# Fitting a nanobody to the helices and strands of a YolD-like protein

An acidic surface with hydrophobic patches poses a chemical problem: a binder must cover the greasy parts without burying charges that lack a partner. The site here, on a YolD-like family protein from Paenibacillus macquariensis, sets carboxylate-rich helix beside nonpolar side chains and exposed strand backbone.

Target sequence: MNAVPKPSGKKSTVSRPKRDDFELEELAEKIGEAKESSKRLRFVVWRNNDLIEGIVTELEPATQRVHIQTRDNGLLKILFIDILRADNIE

Starting nanobody: QVQLVESGGGLVQAGGSLRLSCAASGFISRLMIMWWYRQAPGKEREWVAAILLAGSLTWYADSVKGRFTISRDNAKNTVYLQMNSLKPEDTAVYYCNVRSLAYLSSEDSYWGQGTQVTVSA

The two are predicted to dock like this:
């Protein structure tokens, strides 16, 4: 567990939750595997109260965006760093 | 601090093959993407292939799909670009580069010196 850089604390801040590099590496690996297998994931996205469920269709390296094809909301393009967690469905 | 050294360039006739290597020294986070770029005389540097170090995800520019293959070795300190069915328009200096997947404000922090590829008609 690395140090938590939270000078203002976790109270009502709008800052993106900080994750260490290991957590981000695991997230990147999971999203990459999901893209290759067309696996549906459930995403928690910073500043989005609704869970996003969809298939990863691309991780665009030049823009750092993950493309998520949802059932009813079309294709979403979300910055990798804004994805707080990606969970397996079922 | 990372140092990147490209090798494997040379002169080859159209239809031929070359394999480029990008050897990295120092620490490279698995959060990084290793890129191959190329720059032809009088042109802007352009991206041709990339590989995510956390896993095995790869990307290719349309101009090289099916002809070029990016890979890395088990030590994860060297990235390769296998170039097949080479065309004169592939003539360029090829550079490797490493950039973060996560941090938009990261500059391209590490570039190699480049290796020349020349494809004769």
């Amino acid at each position: 567990m690395n140090a938590v850089p939270k000078p203002s604390g976790k109270k009502s801040t709008v800052s993106r939750p900080k994750r260490d590099d290991f957590e981000l590496e695991e997230l990147a690996e999971k999203i990459g595997e999901a893209k290759e297998s067309s696996k549906r994931l459930r995403f928690v996205v910073w500043r989005n109260n609704d869970l996003i469920e969809g298939i990863v269709t691309e991780l665009e390296p030049a823009t750092q965006r993950v493309h998520i094809q949802t059932r009813d909301n079309g294709l979403l393009k979300i910055l990798f760093i804004d994805i707080l967690r990606a969970d397996n469905i079922e | 601090q990372v140092q990147l050294v490209e090798s494997g360039g040379g002169l080859v006739q159209a239809g031929g093959s070359l394999r480029l290597s990008c050897a990295a020294s120092g620490f490279i986070s698995r959060l990084m993407i290793m890129w191959w770029y190329r720059q032809a005389p009088g042109k802007e540097r352009e991206w041709v292939a990339a590989i995510l170090l956390a896993g095995s995800l790869t990307w290719y520019a349309d101009s090289v799909k099916g002809r070029f293959t990016i890979s890395r070795d088990n030590a994860k300190n060297t990235v390769y670009l296998q170039m097949n069915s080479l065309k004169p328009e592939d003539t360029a200096v090829y550079y490797c580069n490493v950039r973060s997947l996560a941090y938009l404000s990261s500059e391209d922090s590490y570039w190699g010196q480049g290796t020349q590829v020349t494809v004769s008609a």

Residues are numbered sequentially along each chain, not by an antibody scheme. Every structure and every change in binding described here is computed, not measured. Each step mutates the nanobody and is compared with the parent, the best design so far.

## The CDR loops and the acidic helix

Step 1 is L31→E + S100→I. In CDR1, L31 lies against the target's D21, L24 and E25, while in CDR3 the backbone of S100 hydrogen-bonds to target Q64. The pair is predicted to be severely damaging, and no reliable bound arrangement emerges. A glutamate between two target acids is a plausible cause, though the isoleucine may contribute.

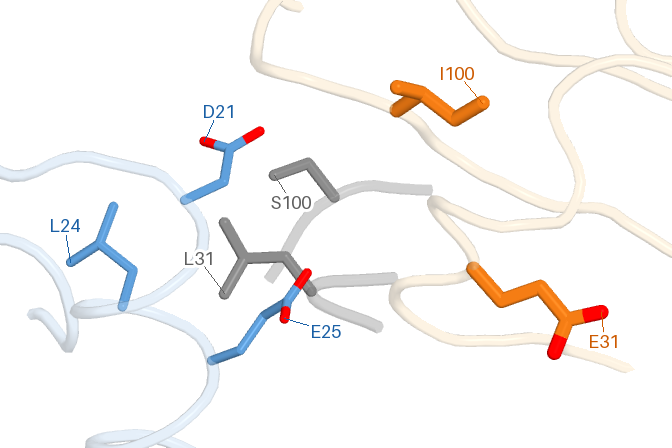
L31→E + S100→I overlaid on the parent's pose near target D21, L24 and E25, with old side chains gray, new ones orange and target residues blue. In every panel, a dashed line is a polar contact in that particular model; the text counts only contacts that most of the models share.

Step 2, S29→G + R99→E, changes a CDR1 serine that grazes target E25 and a CDR3 arginine that grazes target A62. Predicted binding is sharply reduced, with no dependable pose. Such light contacts explain little, but reversing a positive charge may be costly near an acidic site.

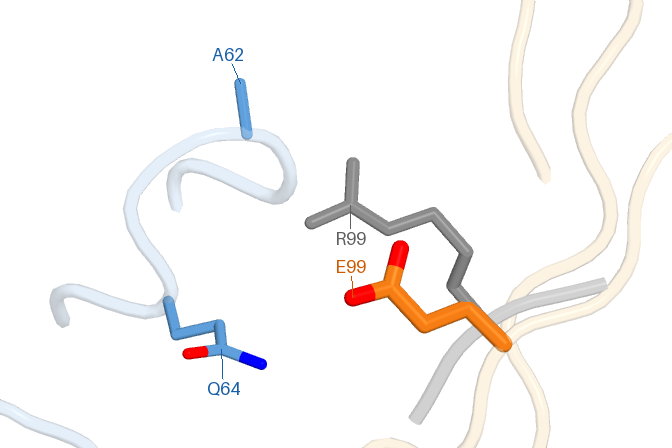
R99→E overlaid on the parent's pose, with target A62 and Q64.

Step 3 makes A54→L + Y103→A. A54 in CDR2 only brushes target E25, A28 and E29, and Y103 in CDR3 bonds to target Q64 through its backbone. The pair is predicted to be tolerated, with no real gain, so the parent stays. The leucine settles against A28 and E29, and alanine keeps the backbone bond, suggesting that the tyrosine ring is dispensable. Losses elsewhere, including the salt bridge from binder R30 to target E29, may offset the added packing.

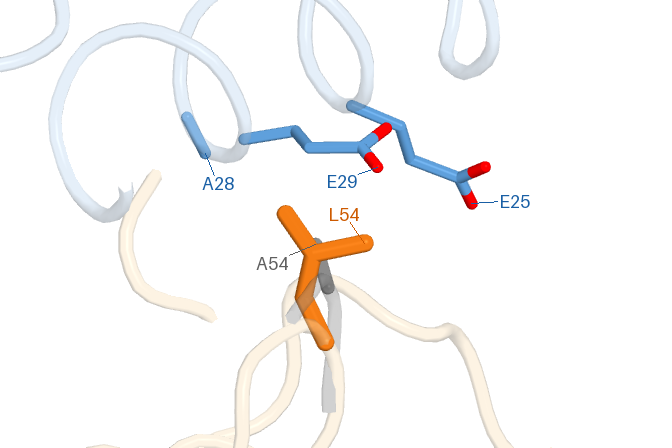
A54→L beside target E25, A28 and E29.

## CDR2, CDR3 and the surface between helix and strands

Step 4 tries S29→D + L57→E. S29 skims target E25, and L57 in CDR2 rests on target K35, E36 and L59. This is a far poorer predicted binder, with no settled placement. Both new carboxylates would lie near target glutamates, so repulsion is a reasonable guess.

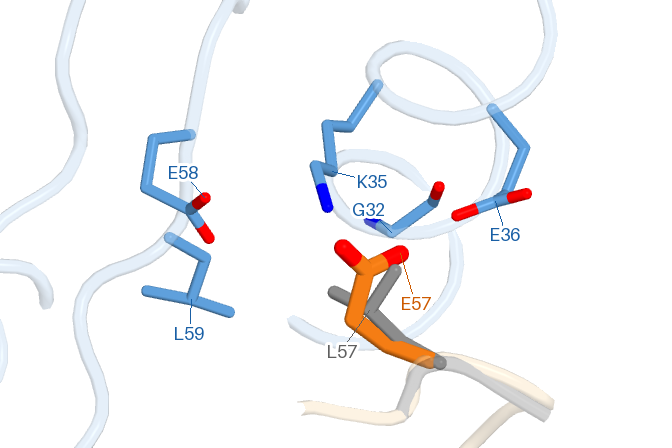
L57→E overlaid on the parent's pose, with target K35, E36 and L59.

In step 5, G55→R + Y103→H replaces a CDR2 glycine just touching target E29 and the tyrosine whose backbone binds target Q64. The change is predicted to be very harmful, leaving the pose uncertain. Arginine might seem a natural partner for E29, but complementary charge evidently does not guarantee a fit, and neither mutation can be singled out.

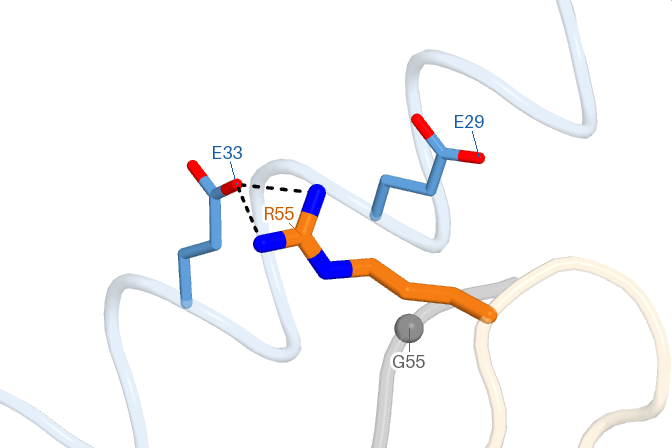
G55→R near target E29 and E33.

Step 6 is T58→G + L104→H. T58 in CDR2 has no lasting contact with the target, whereas L104 in CDR3 leans on target Q64. Predicted binding falls steeply, and no convincing complex forms. Glycine could loosen the strand leaving CDR2, or histidine could be a poor substitute for leucine's nonpolar surface.

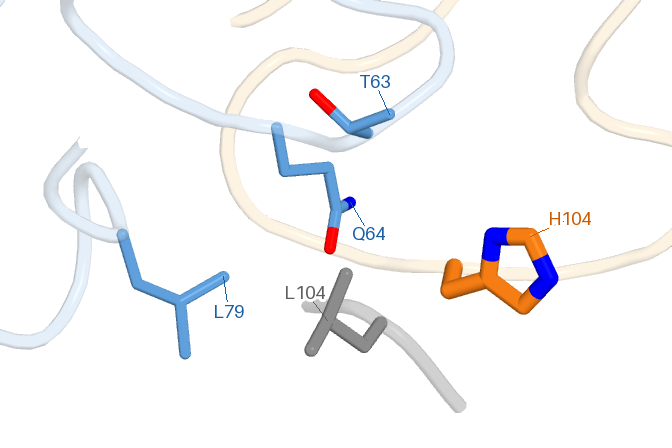
L104→H near target T63, Q64 and L79.

Step 7 combines L52→P + L101→F. L52 in CDR2 lightly meets target A28 and L59, and L101 in CDR3 nestles against target L59 and F80. The result is predicted to be badly damaging, with no trustworthy pose. Proline may distort the start of CDR2, and a rigid phenyl ring may not fit where leucine does.

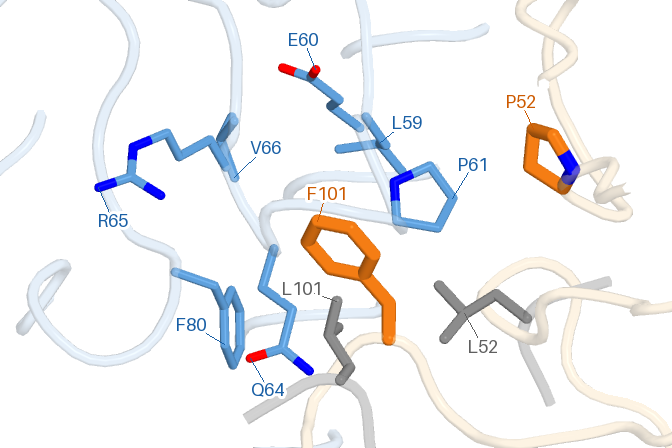
L52→P + L101→F with target L59, P61, Q64 and F80.

Step 8, S29→D + L101→D, alters the serine near target E25 and the leucine on target L59 and F80. Predicted binding is again greatly reduced, and the nanobody finds no clear position. Burying aspartate in a hydrophobic patch should be expensive, although S29→D, shared with step 4, is also suspect.

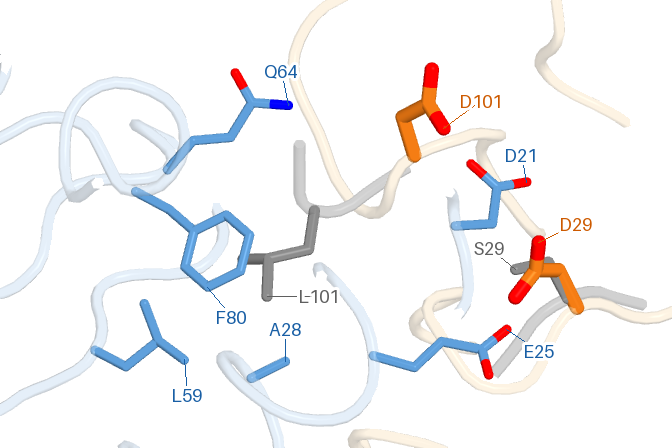
S29→D + L101→D overlaid on the parent's pose, with target D21, E25, L59 and F80.

Step 9 makes L57→Y + A102→S, changing the leucine on target K35, E36 and L59 and a CDR3 alanine against target F80. The pair is predicted to be strongly harmful and yields no credible pose. Tyrosine may be too bulky, or the serine hydroxyl may sit poorly against an aromatic ring.

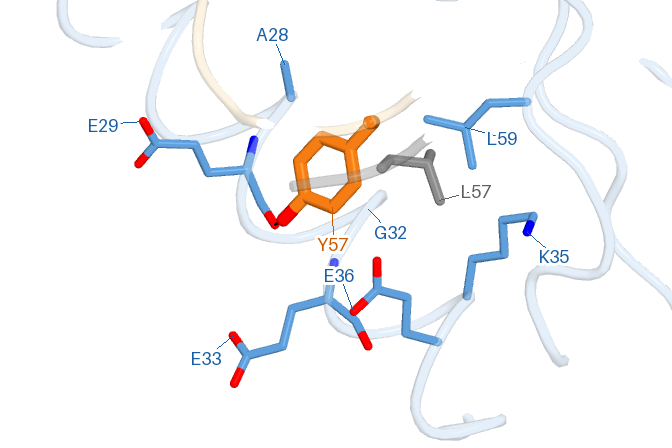
L57→Y with target G32, K35, E36 and L59.

## The P61 loop, Q64 and the CDR2 flank

Step 10 is W35→V + Y103→H. Binder W35 covers target P61 and A62, and Y103 makes its backbone bond to target Q64. The variant is a poorer predicted binder. Histidine keeps that bond, but valine reaches only P61. Binder W47 gains contact with P61, while I33 loses it, W59 loses its hydrogen bond to target E58, and L104 leaves Q64. The broad indole probably helps seat this target loop.

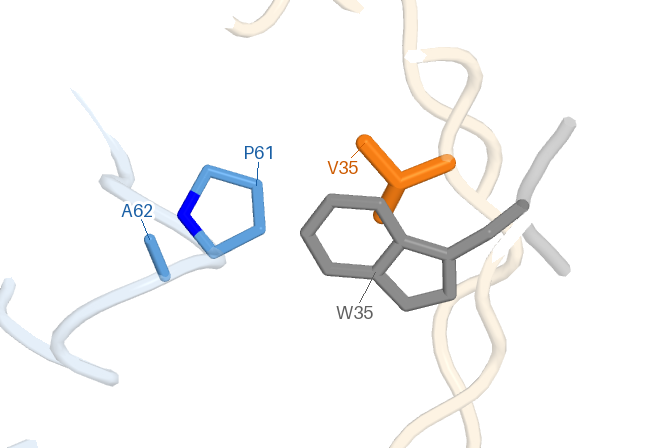
W35→V beside target P61 and A62.

Step 11, L57→E + Y103→K, revisits the leucine on target K35, E36 and L59 and the tyrosine at target Q64. Predicted binding is heavily reduced, with no well-defined complex. L57→E is common to this step and step 4, which casts suspicion on the glutamate without isolating it.

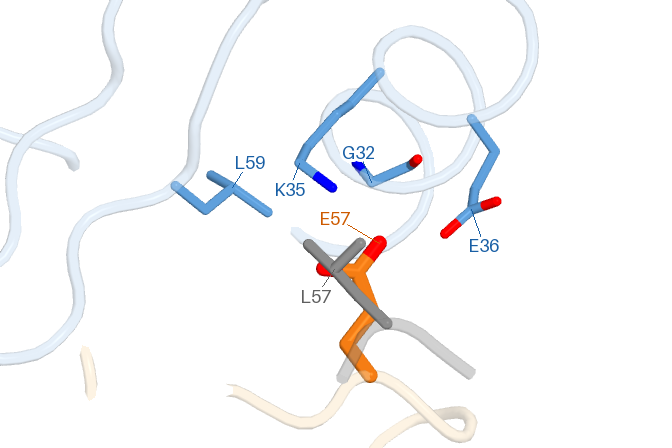
L57→E with target G32, K35, E36 and L59.

Step 12 pairs A54→I + L57→Y. A54 skims target E25, A28 and E29, and L57 lies on target K35, E36 and L59. The combination is predicted to be highly damaging. Isoleucine meets A28 and E29, much as leucine did in step 3, but the tyrosine only grazes E36. Poor accommodation of the ring would fit step 9 as well.

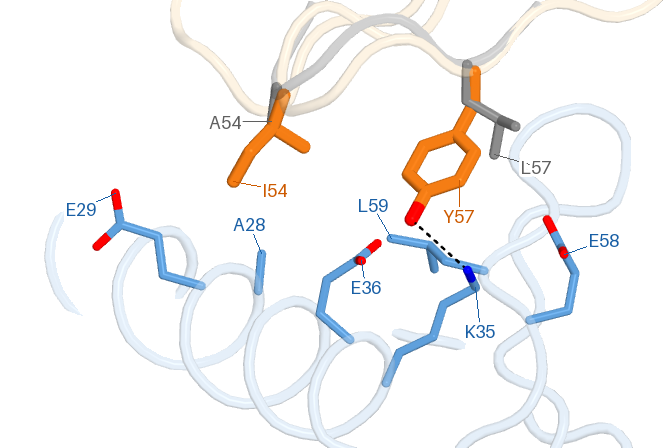
A54→I + L57→Y, with the old binder overlaid on the new pose, near target A28, E29, E36 and L59.

Step 13 is S100→H + Y103→K, at two positions that bond to target Q64 through their backbones. It is predicted to be advantageous, and the variant becomes the parent. Both bonds survive. Binder L31 gains contact with target F80, and L101 takes over from L104 against Q64. A small reseating of the loops may explain the gain, which belongs to the pair. Since lysine is acceptable here, L57→E looks more responsible for step 11.

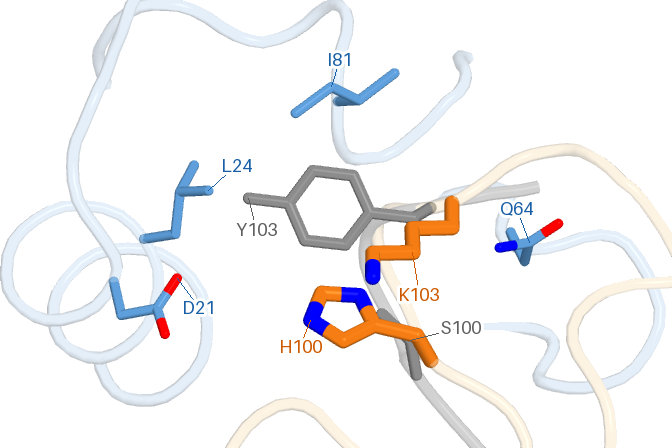
S100→H + Y103→K with target D21, L24, Q64 and I81.

## The helix face and the F80 patch

Step 14 tries L31→G + L52→F. L31 now touches target L24, E25 and F80, while L52 brushes target A28 and L59. This is a much poorer predicted binder, without a reliable pose. Glycine removes hydrophobic cover, as glutamate would have in step 1, and phenylalanine may crowd its neighbors.

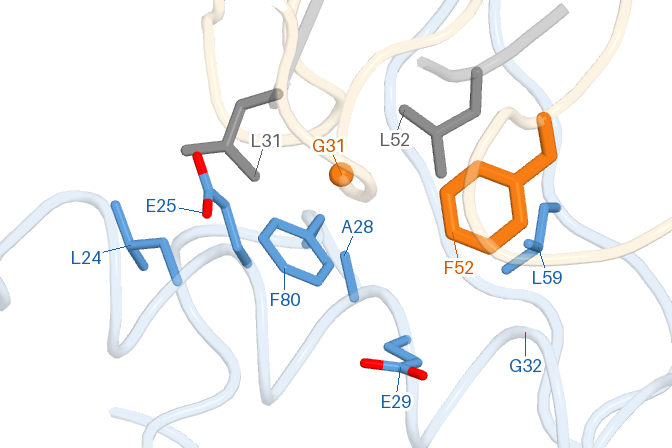
L31→G + L52→F with target L24, E25, A28, L59 and F80.

Step 15 makes A54→V + S56→G in CDR2, where A54 just reaches target E29 and S56 has no persistent contact. Predicted binding is improved, and both mutations are carried forward. Valine presses against E29, while glycine stays clear of the target. Binder R30 loses its salt bridge to E29, and L57 and L101 lose contact with target G32 and Q64, respectively. The contacts alone do not explain the gain; glycine may ease the loop's turn.

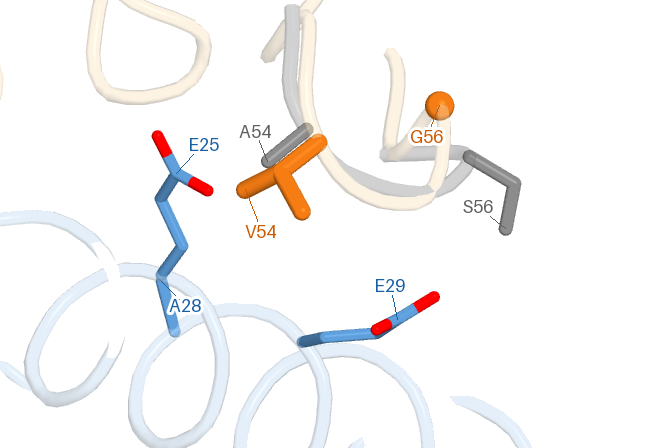
A54→V + S56→G near target E25, A28 and E29.

Step 16 is G55→L + R99→K. G55 grazes target E29, and R99 has no stable contact in this parent. The pair is predicted to be helpful and gives a new parent. Leucine spreads over target A28, E29 and G32, while lysine only brushes target Q64. Binder R30 regains its bridge to E29, and S29 and H100 hydrogen-bond to target D21, although L57 lets go of target K35, E36 and L59. The small A28 and G32 probably leave a shallow hollow that suits leucine better than the charged arginine of step 5.

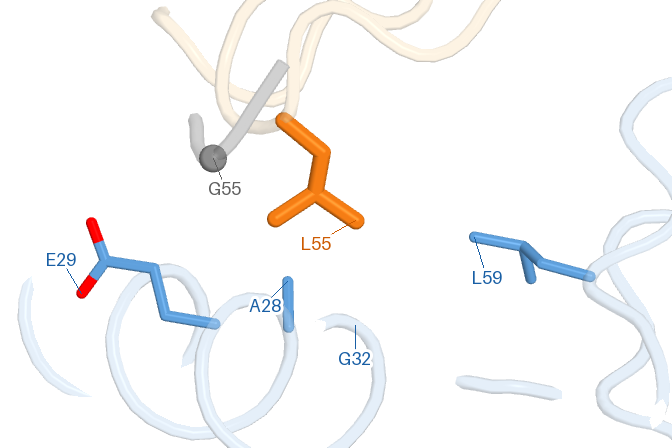
G55→L with target A28, E29, G32 and L59.

Step 17 combines R30→M + A102→I. R30 in CDR1 lies along target E25 and forms salt bridges with E25 and E29, while A102 sits on target F80 and I81. Predicted binding is reduced by a wide margin, so the parent stays. Methionine still touches E25 but cannot pair with its charge. Isoleucine adds contact with target L24, yet binder S29 and H100 lose their bonds to D21, and L55 leaves G32. Lost charge pairing, crowding by isoleucine or both may be responsible.

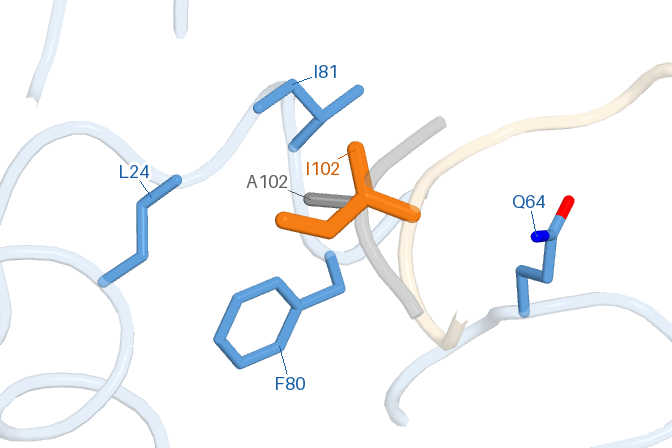
A102→I with target L24, Q64, F80 and I81.

## The whole interface

The best design comes from step 16 and carries A54→V + G55→L + S56→G + R99→K + S100→H + Y103→K. It is a far better predicted binder than the starting nanobody, and its interface is modelled with confidence.

Final nanobody: QVQLVESGGGLVQAGGSLRLSCAASGFISRLMIMWWYRQAPGKEREWVAAILLVLGLTWYADSVKGRFTISRDNAKNTVYLQMNSLKPEDTAVYYCNVKHLAKLSSEDSYWGQGTQVTVSA

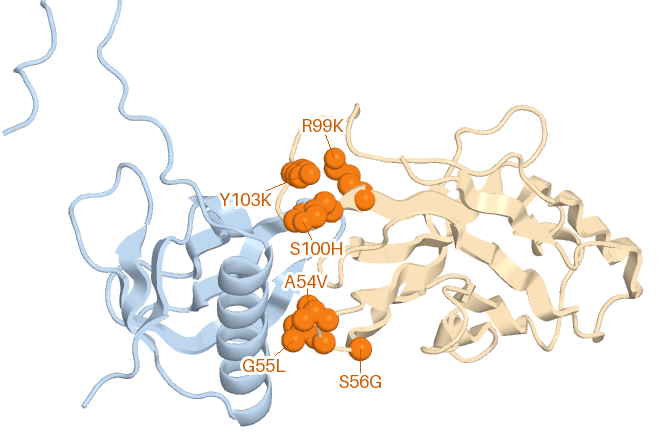
The final complex, with the target pale blue, the nanobody pale orange and side chains that differ from the start as orange spheres.

Because mutations came in pairs, preferences at single positions remain inferences. Along the target's acidic helix, the predictions favor a positive side chain at binder position 30 for E25 and E29, and hydrogen-bonding groups at 29 and 100 for D21. They also favor aliphatic cover: binder L31 over target L24, with V54 and L55 over the stretch from E25 to G32.

Toward the strands, they favor binder I33, W35 and W59 around target P61, with W59 also hydrogen-bonding to target E58 and the backbone of L59. Nonpolar binder L101, a small A102 and L104 cover target L59, L79, F80 and I81. Target Q64 is held by the CDR3 backbone, which appears to leave some freedom of side chain at 103.

The predictions argue against adding carboxylates near this site, shrinking binder L31 or W35, and assuming that more bulk is better: every variant with a new aromatic ring at binder position 52, 57 or 101 is a much poorer predicted binder.